The surface of the Actinomycetota ester cyclase covered by this binder combined a phenylalanine-bearing loop with helices rich in alanine, glycine and leucine, bordered by arginine and lysine side chains. The binder was a 79-residue minibinder of three helices. All structures and binding outcomes described here were computed, not measured.

Target sequence: MAVAGEENKRVYRRYIELLNAQDFGALDEVVNPEKYREICVGFTRGWVDLPEAVTSLEKVVAGIPDLHARIDDVAADGDRVYARLTVTGTNSGRFFGAPPTGRSYEASMFDYARIEDGRIVERIQQSDTLSQLTQMYGGAAKKAAVAGAGLLGAAALLALGRRRRGRPGLLRGLAAF

Starting binder sequence: MSSSEKFYDKVYSELSKKLSKIKSNKEKVLFILRFAAKLADKLLDKIDDPNISNEQKQEYNIQLLVVKIIAITFLSKYF

Structure prediction before any mutation:
Amino acid sequence: MAVAGEENKRVYRRYIELLNAQDFGALDEVVNPEKYREICVGFTRGWVDLPEAVTSLEKVVAGIPDLHARIDDVAADGDRVYARLTVTGTNSGRFFGAPPTGRSYEASMFDYARIEDGRIVERIQQSDTLSQLTQMYGGAAKKAAVAGAGLLGAAALLALGRRRRGRPGLLRGLAAF
Amino acid sequence: MSSSEKFYDKVYSELSKKLSKIKSNKEKVLFILRFAAKLADKLLDKIDDPNISNEQKQEYNIQLLVVKIIAITFLSKYF
């Protein structure tokens, strides 16, 4: 029913509002704290619960106090919501222990949420983390040059490993980037 | 000082010291990639261990993020 899809989109928009306001204590309005699980692709390895997700988000906003997610598009299909967002912020605080650089970033994010009884029970987010970190920590260095160096380094290590004794763990470590 | 700050300082200092002994920017870049890849691989082994607590897994995920930050920071100095 179209009414259910509109309500699920409203729940998702409210969730993003609460995150932008950094009102994490109010998340019970829009998430089910007992069922909630999340994957942040490129950061978490596997599912995390709500307390872990909030703890990580607190560290993110400590490093990026002006973090803001703008919903660019949102769609619902049954109990599932899909969104495209633009995330912005300035690295003005310590970010997971790294000193601030004072640099700003803008990156895309795709988000998926599953909703039961008006509350989010599952979230999977995919952020352009390489772009974010390169903008925050790459300085004026060209993003293409940094990415190109990574590719050349990986190719060199692959060639070295084949000649002597392969180091599959080294390839996996490089792929984590 | 938080554990992630201690980890950042330790890895940053170790990599910086090792890089000071390398003259060529090309060799510095290759060393950074190798150093970061080895450390990331060790962290992935720890994260994938089914016997660690969720708290330990979160700590290693944060350390992996820190390794990525340090690698990008140093790569940008020598490109």

In the starting model, binder helix 1 lay against the target loop running from Arg94 to Pro99. Helix 2 followed the target's C-terminal stretch, from Gly169 to Phe177, and helix 3 covered a hydrophobic patch that included target Phe43, Phe95, Phe96, Leu133 and Tyr137. Each mutant was made from, and compared with, the working design, meaning the best sequence up to that point.

## Mutant 1: Lys38→Glu

Lys38, on binder helix 2, rested against target Leu170. Reversing its charge left predicted binding about the same, and the mutation was not kept. Glutamate also lay against Leu170, although binder Ala37 lost its contact there. The packing probably relied on the methylene groups that both side chains offer.

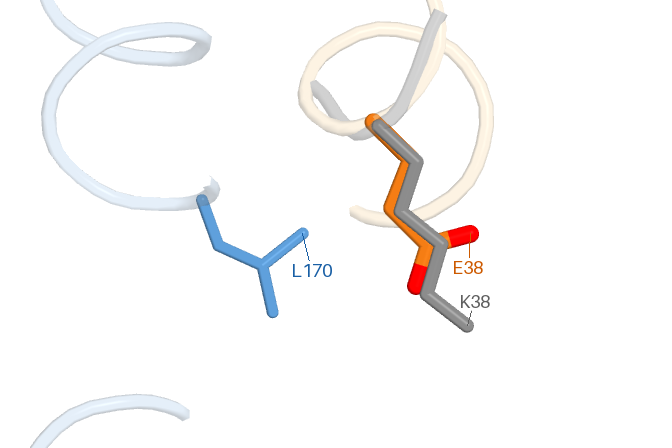
Lys38→Glu beside target Leu170, with the old side chain in gray, the new one in orange and the target in blue. Only one of the repeated predictions is pictured each time, with dashes for its possible hydrogen bonds; the description keeps to bonds found in a majority of the models.

## Mutant 2: Asp41→Ser

Asp41, on helix 2, touched target Gly169 and held Arg172 through a salt bridge and a backbone hydrogen bond. The serine mutant was predicted to bind about as well and was set aside. Serine gave up Arg172 but hydrogen-bonded to the backbone of Gly169, which may have offset the loss.

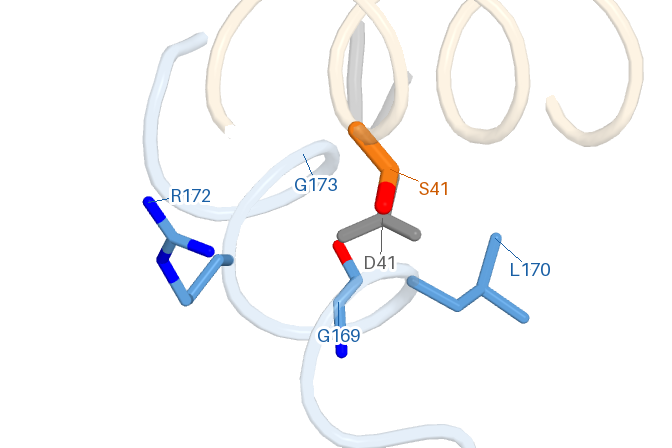
Asp41→Ser with target Gly169, Leu170, Arg172 and Gly173.

## Mutant 3: Ser4→Gly

Ser4, early in helix 1, only grazed target Phe96 and Gly97. Removing its side chain made no real difference to predicted binding, so serine stayed. Glycine was just as peripheral to the loop, suggesting that there had been little to lose.

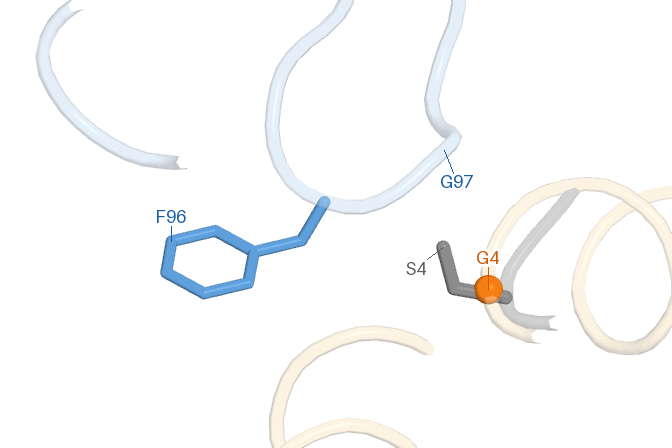
Ser4→Gly near target Phe96 and Gly97.

## Mutant 4: Tyr8→Asp

Tyr8, on helix 1, lay across target Gly97, Ala98 and Pro99. Aspartate was predicted to impair binding severely and was rejected. It formed a salt bridge with target Lys59 and touched Phe96, but the binder shifted, and its Glu5 lost hold of target Arg94 and Gly97. New polar contacts, including one from binder Asp9 to Arg94, apparently could not replace a broad ring seated on the loop.

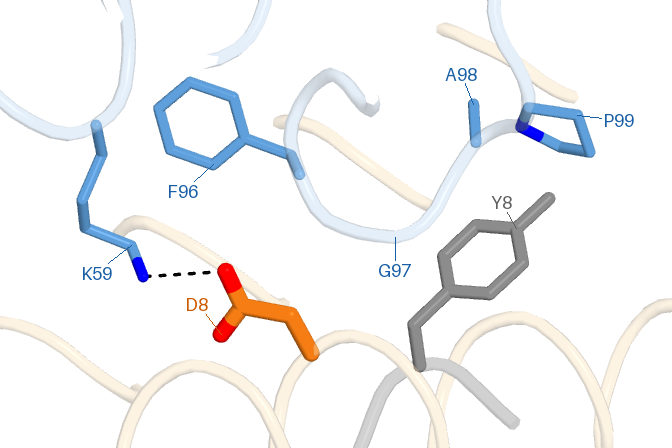
Tyr8→Asp with target Lys59 and the loop from Phe96 to Pro99.

## Mutant 5: Asp45→Gln

Asp45, on helix 2, formed another salt bridge with target Arg172. Predicted binding was essentially unchanged with glutamine, and the starting sequence remained the working design. The neutral amide scarcely reached Arg172. This ion pair seemed dispensable, perhaps because binder Asp41 and Asp48 also paired with that arginine.

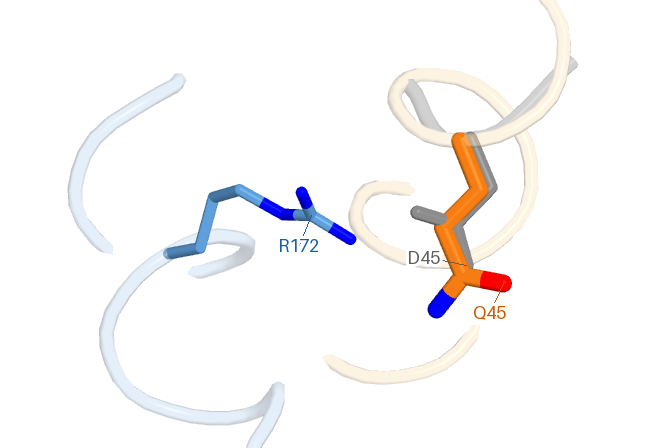
Asp45→Gln beside target Arg172.

## Mutant 6: Glu5→Met

Glu5, on helix 1, lay against target Arg94 and Gly97 and formed a salt bridge with the arginine. The methionine mutant was predicted to bind more weakly and was dropped. Methionine preserved the packing against both residues but could not supply the charge, pointing to the salt bridge as the likely loss.

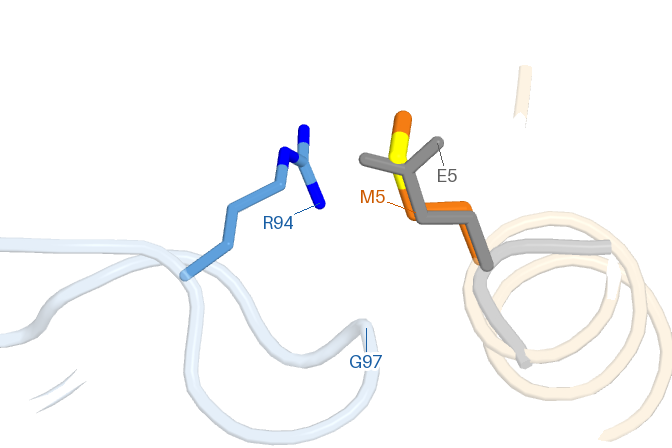
Glu5→Met with target Arg94 and Gly97.

## Mutant 7: Val66→Leu

Val66, on helix 3, only just reached target Phe96. Leucine was predicted to improve binding and entered the working design. It settled against target Phe96 and Ala98, while binder Ser4 gained a hydrogen bond to the Phe96 backbone. The longer side chain probably buried nonpolar loop surface that valine had left uncovered.

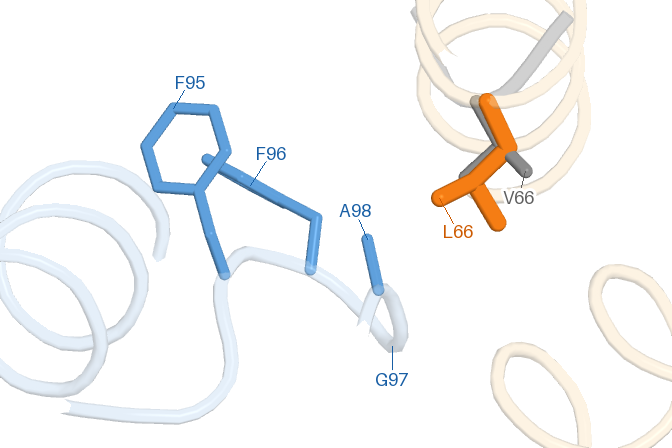
Val66→Leu against the target loop from Phe95 to Ala98.

## Mutant 8: Asp41→Ser with Leu66 present

In the new working design, binder Asp41 still engaged target Gly169 and Arg172. Serine again had no appreciable effect on predicted binding and was not retained. It made the same exchange of Arg172 for a hydrogen bond to the Gly169 backbone, so the two arrangements appeared roughly equivalent.

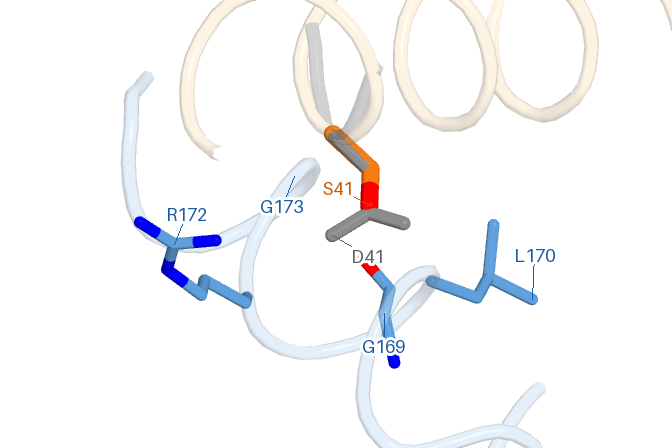
Asp41→Ser among target Gly169, Leu170, Arg172 and Gly173.

## Mutant 9: Ile62→Asp

Ile62, on helix 3, leaned on target Lys59 and Phe96. With aspartate there, the design was predicted to bind more tightly, and the mutation was carried forward with Leu66. Asp62 kept contact with Phe96 and formed a salt bridge with Lys59. Matching the lysine's charge presumably outweighed the losses elsewhere, which included the hydrogen bond from binder Ser4.

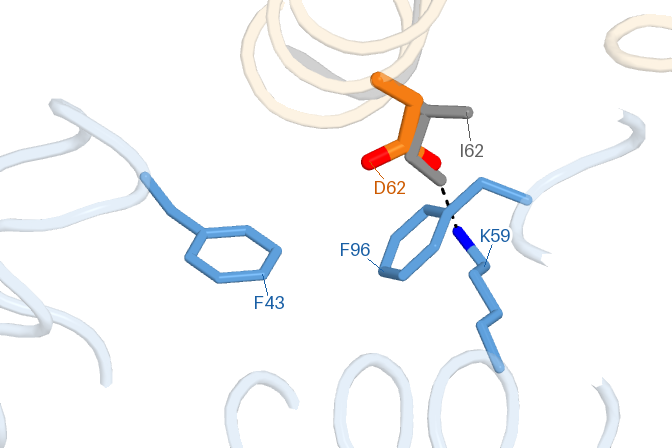
Ile62→Asp with target Phe43, Lys59 and Phe96.

## Mutant 10: Arg34→Glu

Arg34, on helix 2, brushed target Leu157 and Leu160. The charge reversal was predicted to leave binding much as it was and was not adopted. Glutamate paired with target Arg162 and Arg167, but binder Lys38 left target Leu170 and sat close to Arg167. Repulsion between those positive charges may have cancelled the gain.

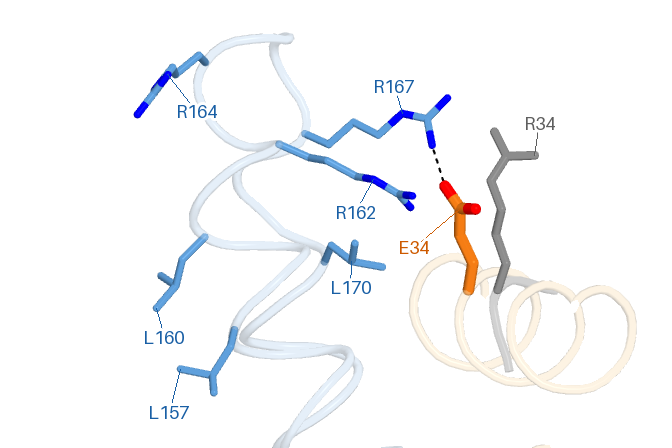
Arg34→Glu with target Leu157, Leu160, Arg162, Arg164, Arg167 and Leu170.

## Mutant 11: Ala37→Tyr

Ala37, on helix 2, touched target Leu174. Tyrosine was predicted neither to improve nor to impair binding, so alanine stayed. The new side chain reached target Ala154, Leu157, Leu174 and Phe177 and hydrogen-bonded to the Gly150 backbone. Binder Lys38, Ala40 and Asp41 all lost contacts, however, suggesting that the ring was accommodated at its neighbours' expense.

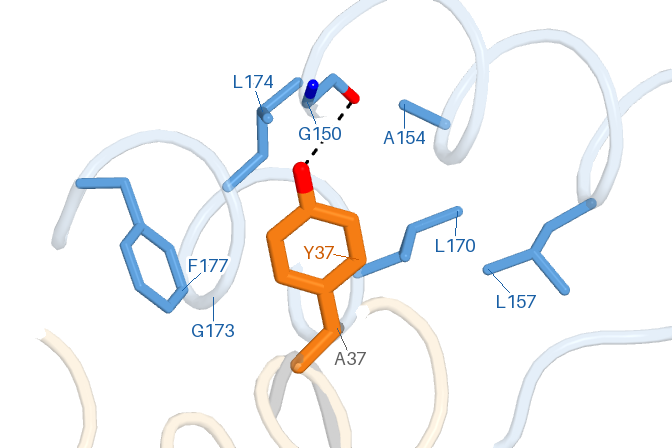
Ala37→Tyr among target residues including Gly150, Ala154, Leu157, Leu174 and Phe177.

## Mutant 12: Leu30→Gln/Asp45→Met/Phe79→Leu

On helix 2, Leu30 skimmed target Ala156 and Asp45 paired with target Arg172, while the binder's terminal Phe79 rested on target Ala145 and Ala149. Together the mutations were predicted to improve binding, and all three joined the working design.

Gln30 made no lasting contact, Met45 hardly met Arg172, and binder Asp41 lost its backbone hydrogen bond to that arginine. Leu79 kept both alanines and added target Val146. A better fit of leucine against this nonpolar helix was plausible, but no mutant separated its effect from the others.

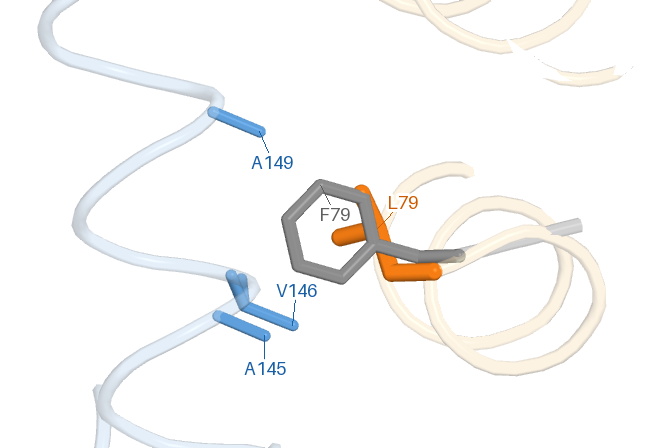
Phe79→Leu against target Ala145, Val146 and Ala149.

## Mutant 13: Val29→Ile

Val29, on helix 2, made only glancing contact with target Ala149. The isoleucine mutant was predicted to bind about equally well and was not kept. Binder Leu65 picked up target Phe95, but Ile29 itself stayed at the margin, where an extra carbon apparently added little.

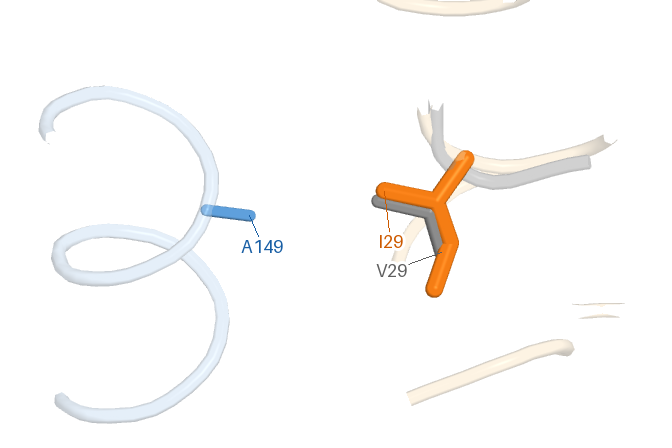
Val29→Ile near target Ala149.

## Mutant 14: Leu64→Asn/Ile69→Trp/Leu79→Met

On helix 3, Leu64 grazed target Ala176, and Ile69 nestled among target Phe95, Ala98, Leu133 and Tyr137. Binder Leu79 covered target Ala145, Val146 and Ala149. This combination was predicted to bind far more weakly and was discarded.

Trp69 reached target Phe43 and Phe96 while losing Ala98, Asn64 had no stable partner, and Met79 lay on target Ala149 and Gly150. The binder moved, and its Leu65 came away from target Leu133. Tryptophan may have been too bulky for an already filled site, although the other mutations could have contributed.

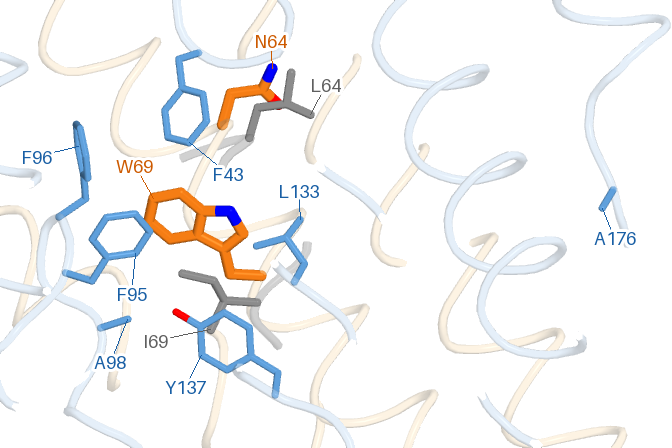
Leu64→Asn/Ile69→Trp with target Phe43, Phe95, Phe96, Ala98, Leu133, Tyr137 and Ala176.

## Mutant 15: Glu5→Asp/Val29→His/Asp41→Ser

Binder Glu5 engaged target Arg94 and Gly97, Val29 sat at the edge of target Ala149, and Asp41 contacted target Gly169 and Arg172. The three mutations were predicted to impair binding, and none was retained.

Asp5 kept the salt bridge but lost Gly97, and Ser41 made its familiar exchange. His29 settled onto Ala149, while binder Leu33 and Leu79 both lost that contact. Because Ser41 alone had been neutral in earlier backgrounds, the shorter acid or the intruding histidine seemed the likelier cause, but neither was tested alone.

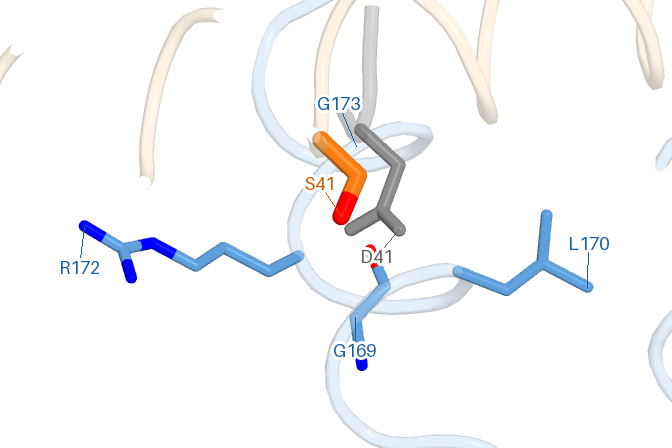
Asp41→Ser beside target Gly169, Leu170, Arg172 and Gly173.

## Mutant 16: Ala36→Arg

Ala36, on helix 2, sat against target Phe177. Predicted binding held about level with arginine, and the working design was unchanged. Arg36 stretched along target Gly173, Ala176 and Phe177 and hydrogen-bonded to the Gly173 backbone. The binder repositioned, gaining contacts through its Val29 and Gln30 but losing others through Leu33, Ala37 and Ala40, in what looked like an even trade.

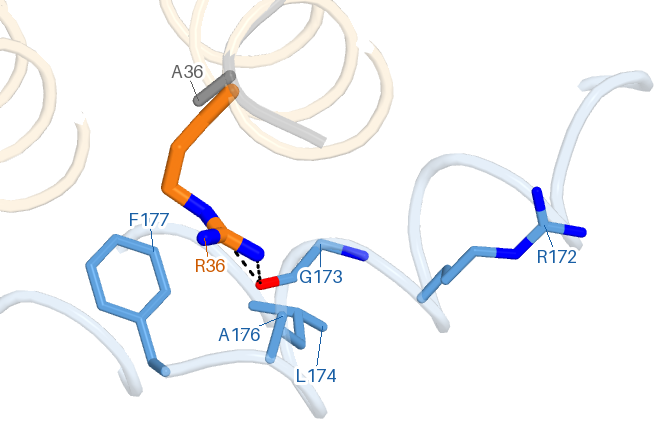
Ala36→Arg with target Arg172, Gly173, Leu174, Ala176 and Phe177, the old binder superimposed on the new pose.

## Mutant 17: Leu44→Tyr/Gln58→Ser/Leu66→Ala

Leu44, on helix 2, touched target Arg172. On helix 3, Gln58 skirted target Glu52, Thr55, Ser56 and Lys59, and Leu66 covered target Phe96 and Ala98. The mutant was predicted to bind more weakly and was not carried forward.

Tyr44 added contacts with target Arg45 and Ala176, and Ser58 remained peripheral. Ala66 lost Ala98 and hardly reached Phe96, and binder Asn61 lost a hydrogen bond to the backbone of target Phe43. Shortening residue 66 was a likely contributor, given leucine's earlier advantage over valine, though its share could not be isolated.

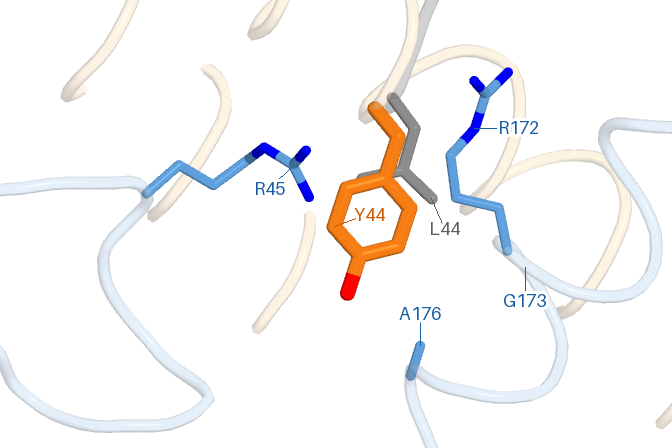
Leu44→Tyr with target Arg45, Arg172, Gly173 and Ala176.

## The final design and what the target favored

The best design was mutant 12, which carried Leu30→Gln/Asp45→Met/Ile62→Asp/Val66→Leu/Phe79→Leu. It was predicted to bind far more tightly than the starting binder, and its interface was modelled with confidence.

Final binder sequence: MSSSEKFYDKVYSELSKKLSKIKSNKEKVQFILRFAAKLADKLLMKIDDPNISNEQKQEYNDQLLLVKIIAITFLSKYL

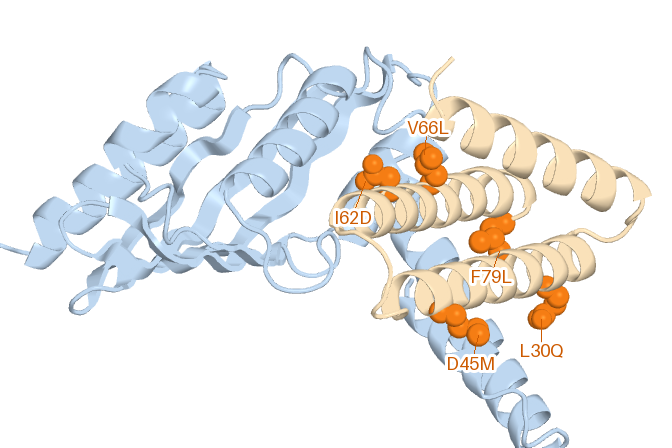
The whole final complex, with the target in pale blue, the binder in pale orange and the side chains that differ from the start as orange spheres.

The predictions favored an aliphatic face on binder helix 3, with Leu65, Leu66, Ile69 and Ile72 covering the target's phenylalanines, Leu133 and Tyr137. Position 66 did best with leucine's reach, and position 62 with an acid facing target Lys59. Binder Asn61 and Lys68 added hydrogen bonds to the target backbone, though neither was varied. On helix 1, the preferred residues were tyrosine at position 8, lying on the target loop, and glutamate at position 5, paired with target Arg94. Leucine at position 79 appeared to suit the target helix around Val146, with the caveat that it arrived alongside Gln30 and Met45.

Helix 2 was more tolerant: single mutations there, whether they added bulk or made or broke salt bridges, left predicted binding about the same. The predictions argued against replacing the ring at position 8 with a small acid or removing the charge at position 5 and, less certainly, against shortening position 66 or crowding position 69. Added contacts tended to bring no predicted benefit when they shifted the binder or displaced its neighbouring side chains.